# Mutations in a minibinder against an alphaproteobacterial acyl-CoA thioesterase

A strand-borne phenylalanine, with a histidine and a valine nearby, marks the binding site on this acyl-CoA thioesterase from Alphaproteobacteria. The structures and binding effects described here all came from calculation, and none was measured.

Target sequence: MGEDAFIWRRRVGFGDCDPARIAYTGKIPDFALEAIDAFWEDLLDGTNWFRMNVDLGIGCPFVHMEMDFKAPITPRTPLFCHVEPARLGTTSITFRVTGVQEERTCFVASFVAVFVREGELKKIPVPEHIRAALRGRFAHLRET

Starting binder sequence: MSKYEERVFKYAMRRFIRLARKFFKVLEEAFKRGGGITPEEIVKITFYARRLARVAEEMEDLLR

Structure prediction before any mutation:
Amino acid sequence: MGEDAFIWRRRVGFGDCDPARIAYTGKIPDFALEAIDAFWEDLLDGTNWFRMNVDLGIGCPFVHMEMDFKAPITPRTPLFCHVEPARLGTTSITFRVTGVQEERTCFVASFVAVFVREGELKKIPVPEHIRAALRGRFAHLRET
Amino acid sequence: MSKYEERVFKYAMRRFIRLARKFFKVLEEAFKRGGGITPEEIVKITFYARRLARVAEEMEDLLR
């Protein structure tokens, strides 16, 4: 995990877990998506992608997701999601998300999102203010 | 505190400092303009204040 990664803390409740008291497998992608939303909010000083859609007319749908489940996620221990932009393309961004409880890696995930004009689903270049914010925060970000 | 928790704690401290600088910058810019705060600035101030409180709580939890 890179030293520039954004770290987001999430409490894990029994409502997130099955009767065996581990998080439902289907819930785990939601943890990662919540962390990415928190990343946008942190990067853009309070703007998350919901506000990008309604205020700026920009959508950022995901087009690819990979997730490797390394260990169960248990309740009553905080889940720390480490989010970093792994790659920034002309119209896309790749996120790496690693979920950790205590010292144990519970999942590793990769998410690819594309920028579109909302309503048309036509790819657009990454908006310059977003590209600039990413460059300012992540000096080693790989742009393609 | 474990080695991982020490790393997370140091991250939380850096995040706190970064948020605090942004918070003060908004206030300083408003004072330079004569003290008027725009609606957009109030949103930023609120966001920074809430995040500062949460980061402090996370640091407290790690020290228990």
């Amino acid at each position: 995990m890179g030293e520039d990664a954004f770290i987001w803390r999430r409490r894990v409740g029994f409502g997130d877990c099955d009767p065996a008291r581990i998080a439902y497998t289907g819930k785990i992608p939601d943890f990662a998506l919540e962390a990415i939303d928190a990343f946008w909010e942190d990067l853009l000083d309070g703007t998350n992608w919901f506000r990008m859609n309604v205020d700026l007319g920009i959508g950022c749908p995901f087009v690819h997701m990979e997730m490797d489940f390394k260990a169960p996620i248990t309740p009553r221990t905080p889940l720390f999601c480490h989010v970093e932009p792994a790659r920034l393309g002309t119209t896309s961004i790749t996120f790496r998300v690693t979920g950790v409880q205590e010292e144990r890696t519970c999942f590793v995930a990769s998410f690819v999102a594309v920028f579109v004009r909302e309503g048309e689903l036509k790819k657009i270049p990454v908006p310059e203010h977003i590209r600039a914010a990413l460059r300012g925060r992540f000096a080693h970000l790989r742009e393609t | 505190m474990s080695k991982y928790e020490e790393r997370v704690f140091k991250y939380a401290m850096r995040r706190f400092i970064r948020l605090a600088r942004k918070f003060f910058k908004v206030l300083e810019e408003a004072f330079k303009r004569g003290g008027g705060i725009t609606p957009e600035e109030i949103v930023k101030i609120t966001f920074y204040a809430r995040r500062l409180a949460r980061v402090a709580e996370e640091m407290e939890d790690l020290l228990r």

The binder's first helix lay against target Phe80, His82, Val100, Phe6 and Ile7, while its second reached target Glu41, Asp45 and Arg9. Each mutant was built from the current lead, initially the starting design, and compared with it. Mutated positions always belong to the binder.

## Arginine in place of Lys44

Lys44, in the second helix, made no lasting contact with the target. Predicted affinity was essentially unchanged. Arginine kept the positive charge and likewise found no partner.

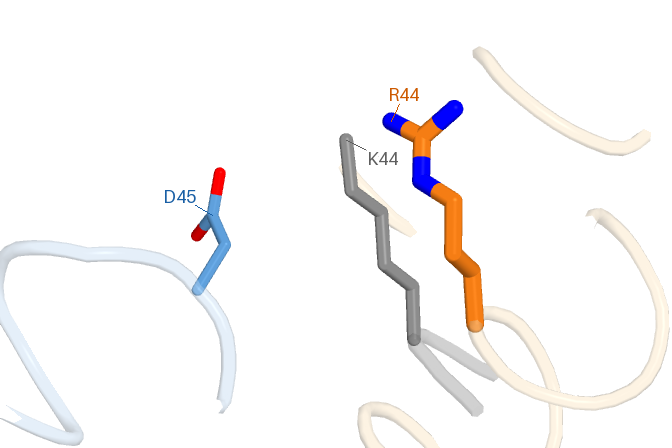
Arginine (orange) in place of Lys44 (gray), with target Asp45 in blue. Throughout, dashed lines are the polar contacts of just the one model drawn; the description keeps to bonds found in a majority of the models.

## Phenylalanine in place of Leu19 and tyrosine in place of Phe47

Leu19, in the first helix, had no stable target contact, whereas Phe47, in the second, rested on target Glu41, Asp45 and Gly46. The mutant was predicted to bind worse. It could not be placed reliably, and neither mutation could be singled out.

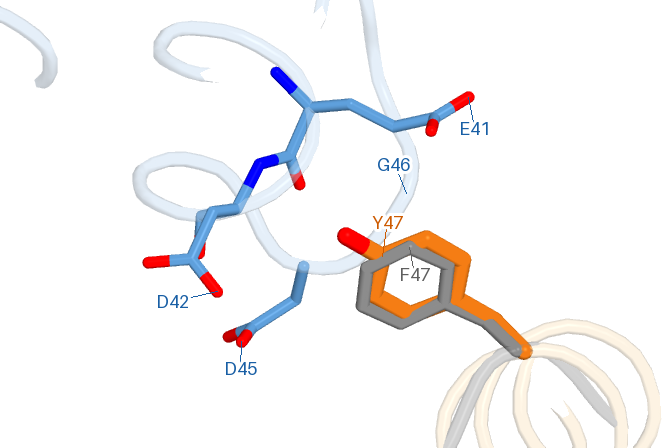
Tyrosine in place of Phe47, overlaid on the earlier pose, with target Glu41, Asp42, Asp45 and Gly46.

## Isoleucine in place of Tyr4 and valine in place of Tyr11

In the first helix, Tyr4 lay against target Phe80, His82, Val100 and Glu103 and hydrogen-bonded to His82. Tyr11 covered target Phe6 and Ile7 and hydrogen-bonded to the Ile7 backbone. The calculation disfavored the pair. No dependable pose emerged, plausibly because smaller aliphatic side chains supply neither the rings nor their hydrogen bonds.

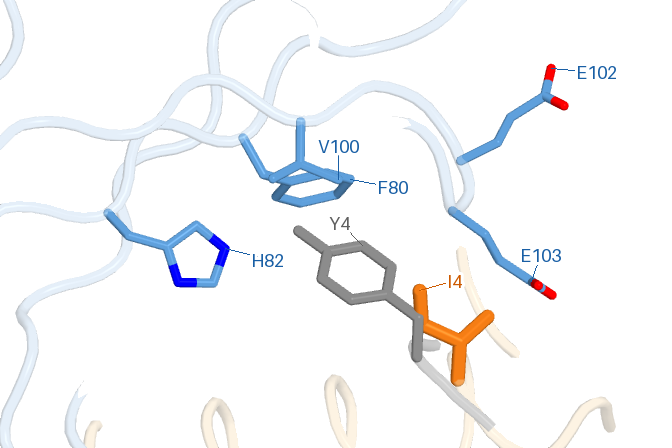
Isoleucine in place of Tyr4, overlaid on the earlier pose, with target Phe80, His82 and Val100.

## Lysine in place of Arg15

Arg15, in the first helix, formed a salt bridge with target Asp42. The mutant was about as likely to bind, by the model. Lysine only grazed target Phe6, Ile7 and Asp42, while binder Asp61 gained a bridge to target Arg11. The original bridge therefore seemed dispensable.

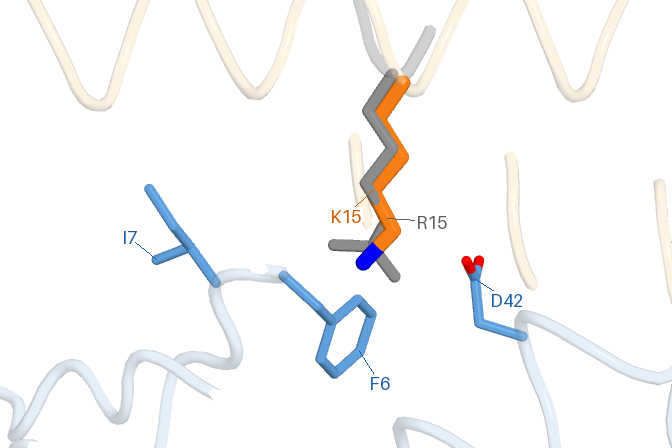
Lysine in place of Arg15, with target Phe6, Ile7 and Asp42.

## Aspartate in place of Arg54

Arg54, in the second helix, had no persistent target contact. Predicted affinity was far higher, and this mutant became the current lead. Aspartate made no lasting contact either, but binder Glu57 and Asp61 gained salt bridges to target Arg11. Reversing the charge may have eased this helix's approach to target Arg9 and Arg11.

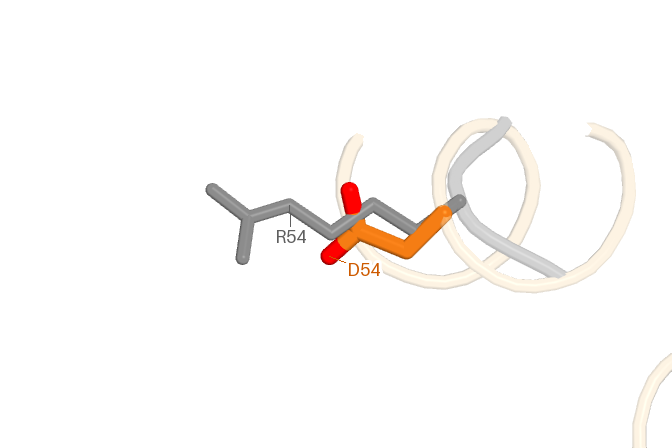
Aspartate in place of Arg54, with no target residue close enough to draw.

## Isoleucine in place of Tyr4

Tyr4 retained its earlier contacts and now also touched target Glu102. The mutant was predicted to bind far worse. Its position on the target was uncertain, suggesting that a short, branched side chain could not anchor this end of the helix.

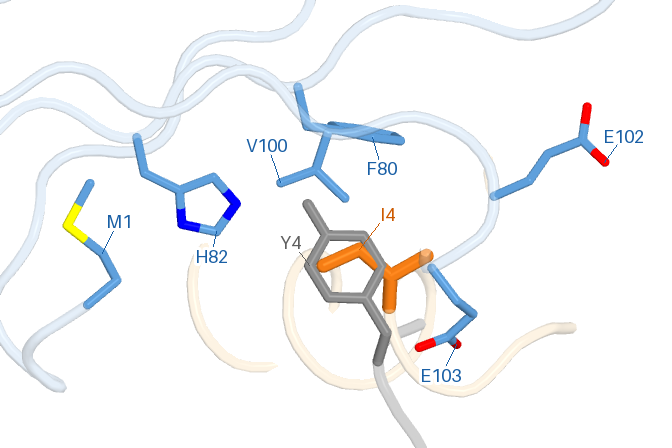
Isoleucine in place of Tyr4, with target Phe80, His82, Val100 and Glu103.

## Arginine in place of Lys3

Lys3, at the start of the first helix, brushed target Glu103. The calculation was indifferent to the mutation. Arginine kept both the charge and the marginal contact.

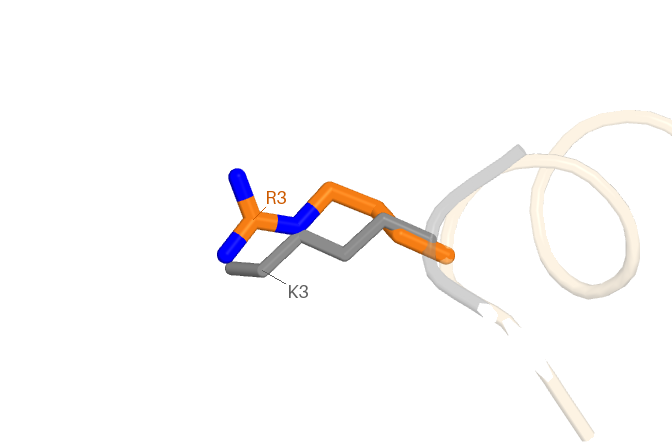
Arginine in place of Lys3, with no target residue close enough to draw.

## Phenylalanine in place of Tyr4

Tyr4 combined contact around target Phe80 and Val100 with a hydrogen bond to target His82. With phenylalanine, the binder was much less likely to bind, by the model. No reliable pose was found. Because only the hydroxyl had been removed, the hydrogen bond probably mattered greatly.

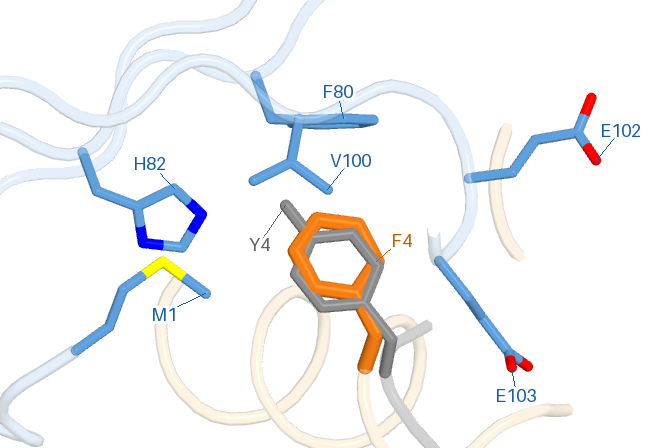
Phenylalanine in place of Tyr4, with target Phe80, His82, Val100 and Glu103.

## Methionine in place of Phe47

The Phe47 ring spanned target Glu41, Asp45 and Gly46. Predicted affinity was lower. Methionine rested only on Asp45, although binder Arg51 moved against Glu41. A flexible chain apparently covered this surface less well than a flat ring.

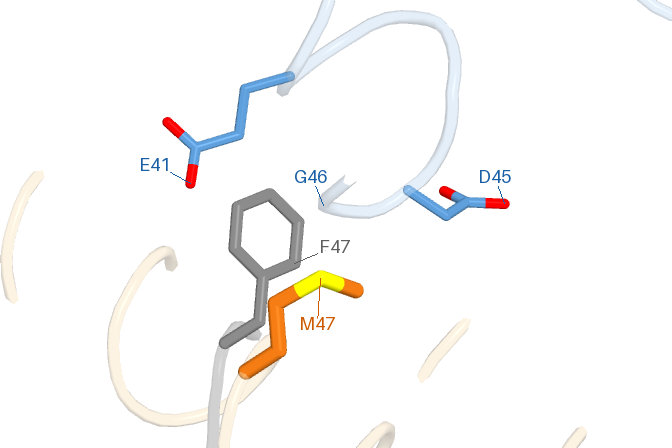
Methionine in place of Phe47, with target Glu41, Asp45 and Gly46.

## Lysine in place of Phe47

Phe47 offered a nonpolar face to target Glu41, Asp45 and Gly46. Lysine was strongly disfavored by the calculation. It merely skimmed Gly46 and formed no salt bridge, so this position seemed to need surface coverage more than an opposite charge.

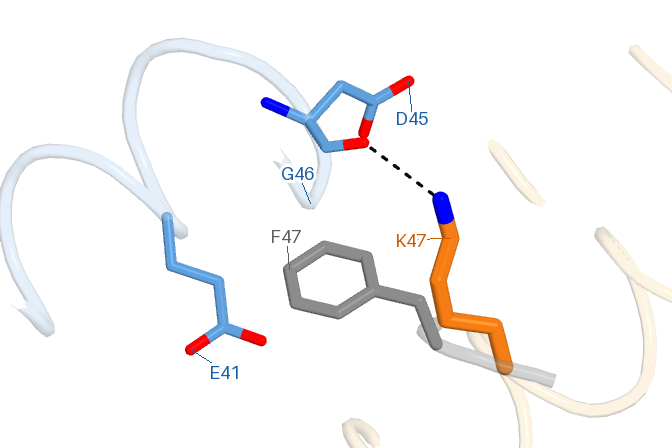
Lysine in place of Phe47, with target Glu41, Asp45 and Gly46.

## Isoleucine in place of Lys3

Lys3 had only a glancing contact with target Glu103. The mutant was predicted to bind about equally well. Isoleucine touched Glu103 just as lightly, implying that the charge contributed little.

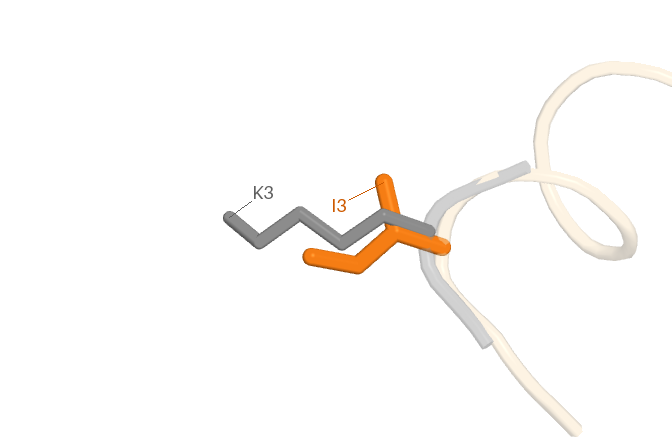
Isoleucine in place of Lys3, with no target residue close enough to draw.

## Aspartate in place of Glu57

Glu57, in the second helix, formed a salt bridge with target Arg11. Predicted affinity stayed about level. Aspartate bridged both target Arg9 and Arg11, but the added contact brought no evident benefit, and Glu57 was kept.

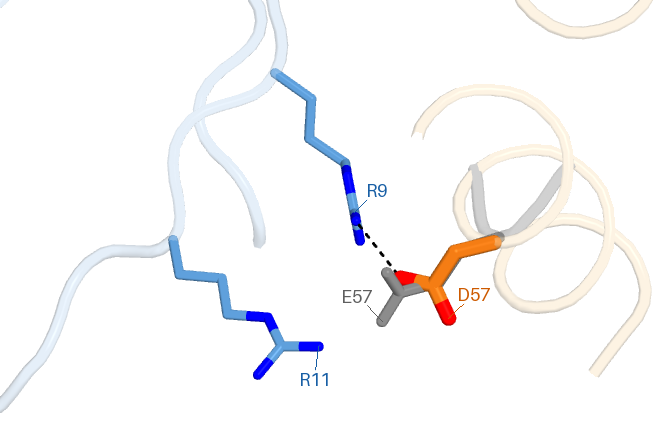
Aspartate in place of Glu57, with target Arg9 and Arg11.

## Aspartate in place of Glu58

Neighboring Glu58 leaned on target Arg9 without a salt bridge. The calculation favored the mutant, which became the current lead. Aspartate kept the contact and added the bridge, perhaps because its shorter chain positioned the carboxylate better. Binder Leu62 also reached target Phe80, while binder Tyr48 loosened from target Asp45 and binder Asp61 lost its bridge to target Arg11.

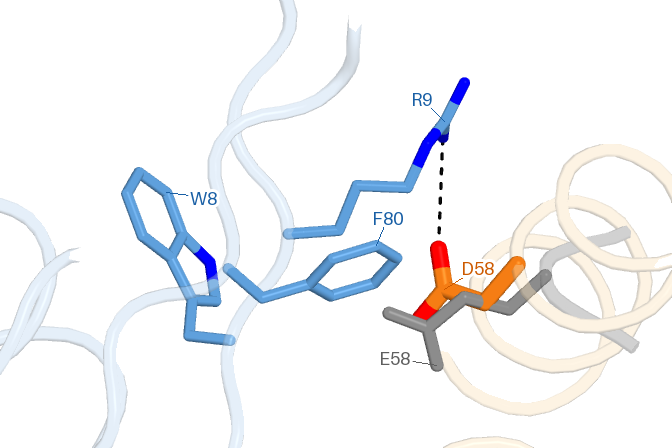
Aspartate in place of Glu58, with target Trp8, Arg9 and Phe80.

## Glutamate in place of Ser2 and tryptophan in place of Arg7

Ser2, in the opening loop, touched and hydrogen-bonded to target Glu103, and Arg7, in the first helix, grazed target His82. This mutant was less likely to bind, by the model. Tryptophan settled against target Ile7 and His82, but glutamate lost contact with Glu103. Repulsion between the acids may have contributed, although neither mutation was tested alone.

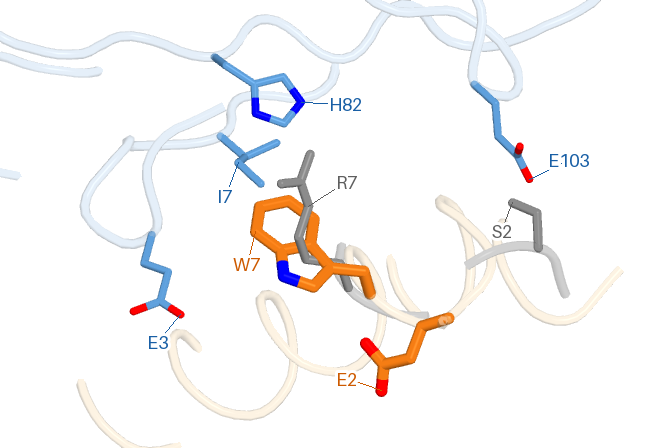
Tryptophan in place of Arg7 and glutamate in place of Ser2, with target Ile7, His82 and Glu103.

## Isoleucine in place of Tyr11 and leucine in place of Phe47

Tyr11 covered target Phe6 and Ile7, and Phe47 covered target Glu41, Asp45 and Gly46. Predicted affinity was lower. Isoleucine touched target Ala5 and Ile7 without the Ile7 backbone hydrogen bond, and leucine only skimmed the ring's former partners. Either loss could have been responsible.

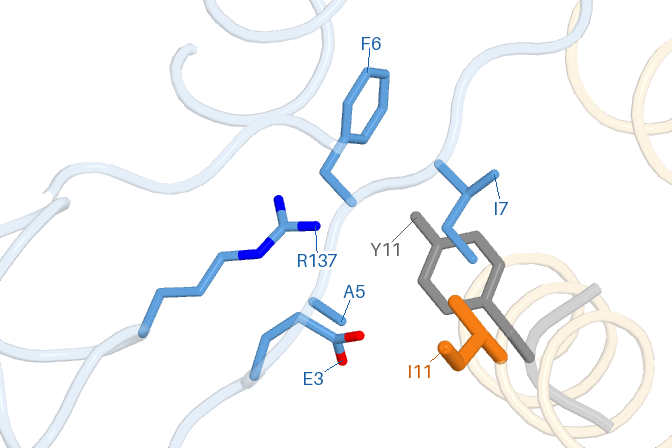
Isoleucine in place of Tyr11, with target Ala5, Phe6 and Ile7.

## Serine in place of Tyr11 and methionine in place of Phe47

Tyr11 hydrogen-bonded to the backbone of target Ile7, and Phe47 lay across the target's acidic patch. The mutant was predicted to bind much worse. Serine touched only Ile7, and methionine only target Asp45 and Gly46. Binder Arg15 took over the backbone hydrogen bond but lost its bridge to target Asp42. Methionine alone had been less damaging in an earlier lead, so serine probably added to the loss.

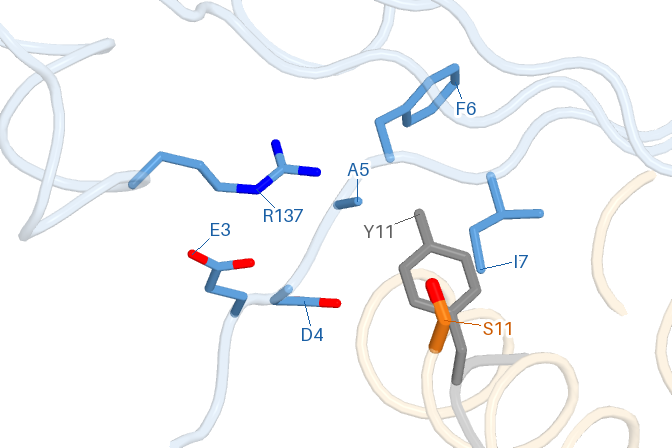
Serine in place of Tyr11, with target Ala5, Phe6 and Ile7.

## Glutamine in place of Arg15 and phenylalanine in place of Tyr48

Arg15 touched target Phe6 and bridged to target Asp42, while Tyr48, in the second helix, just reached target Asp45. The pair was more likely to bind, by the model, and was carried forward. Glutamine grazed target Arg137, and phenylalanine sat against Asp45. Binder Lys44 and Phe47 gained contacts with target Asp45 and Asp42, respectively, and binder Arg50 replaced Arg51 in bridging to target Glu41. Less positive charge near Arg137 or closer ring contact might explain the gain, but the mutations were not separated.

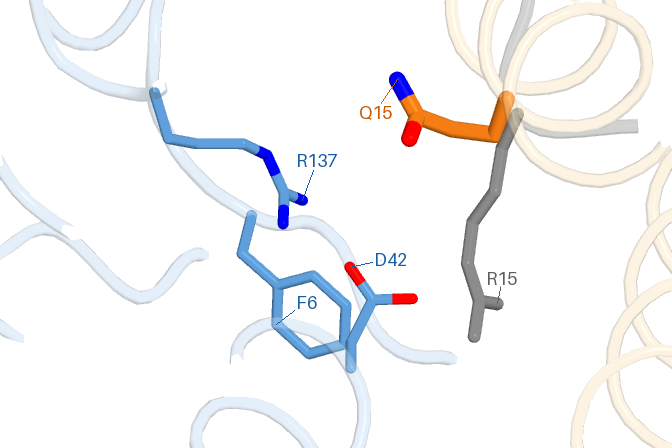
Glutamine in place of Arg15, with target Phe6, Asp42 and Arg137.

## Isoleucine in place of Tyr4

In the current lead, Tyr4 still met target Phe80, His82, Val100 and Glu103. Isoleucine was disfavored by the calculation. It kept Val100 and Glu103 but lost Phe80 and His82, including the hydrogen bond, consistent with a need for tyrosine's reach and hydroxyl.

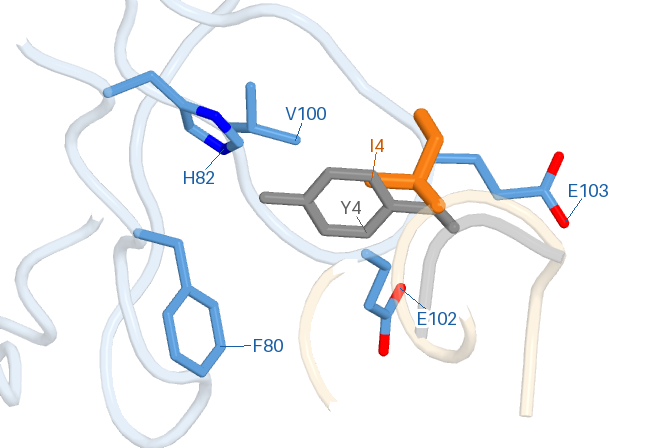
Isoleucine in place of Tyr4, with target Phe80, His82, Val100 and Glu103.

## Isoleucine in place of Asp61

Asp61, near the end of the second helix, now formed salt bridges with target Arg9 and Arg11. Predicted affinity was higher, and the mutant became the current lead. Isoleucine and binder Glu57 both lay against Arg9, while binder Lys44 left target Asp45. With other acids nearby, nonpolar contact along the arginine side chain may have been worth more than the lost bridges.

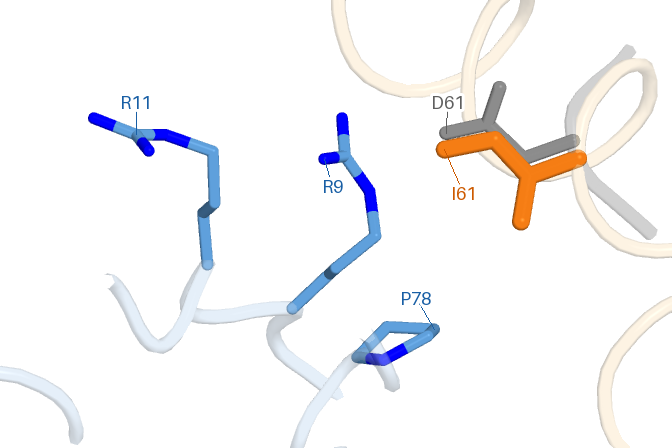
Isoleucine in place of Asp61, with target Arg9, Arg11 and Pro78.

## The final design and what the target favors

The best design carried Gln15, Phe48, Asp54, Asp58 and Ile61. It was predicted to bind far better than the starting design, with a confidently modelled interface.

Final binder sequence: MSKYEERVFKYAMRQFIRLARKFFKVLEEAFKRGGGITPEEIVKITFFARRLADVAEDMEILLR

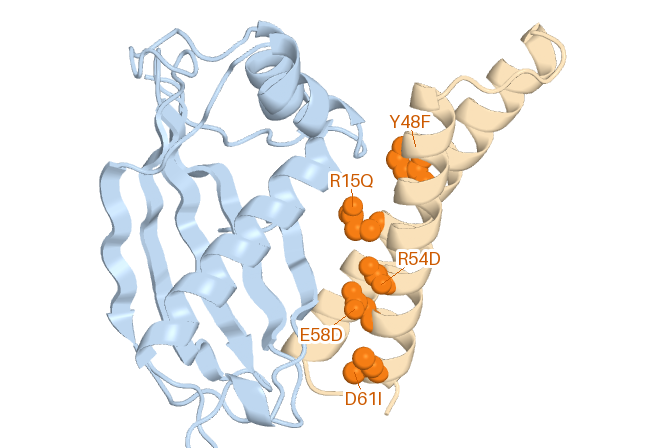
The final complex, with the target pale blue, the binder pale orange and the changed side chains as orange spheres.

The predictions favored an interface carried by aromatic residues. Binder position 4 needed tyrosine, with its ring against target Phe80 and Val100 and its hydroxyl available to target His82. Position 47 favored phenylalanine over methionine or lysine, despite its acidic surroundings. Tyrosine at position 11, over target Phe6 and Ile7, also appeared valuable, although it was never changed alone.

Toward target Arg9 and Arg11, the calculation favored aspartate at binder positions 54 and 58, either acid at 57, and isoleucine at 61. Neutral Gln15 and nonpolar Phe48 were favored as a pair, while positions 3 and 44 tolerated the mutations tried. The predictions argued against replacing the anchoring rings, removing the Tyr4 hydroxyl, keeping arginine at position 54 and, more tentatively, placing an acid beside target Glu103.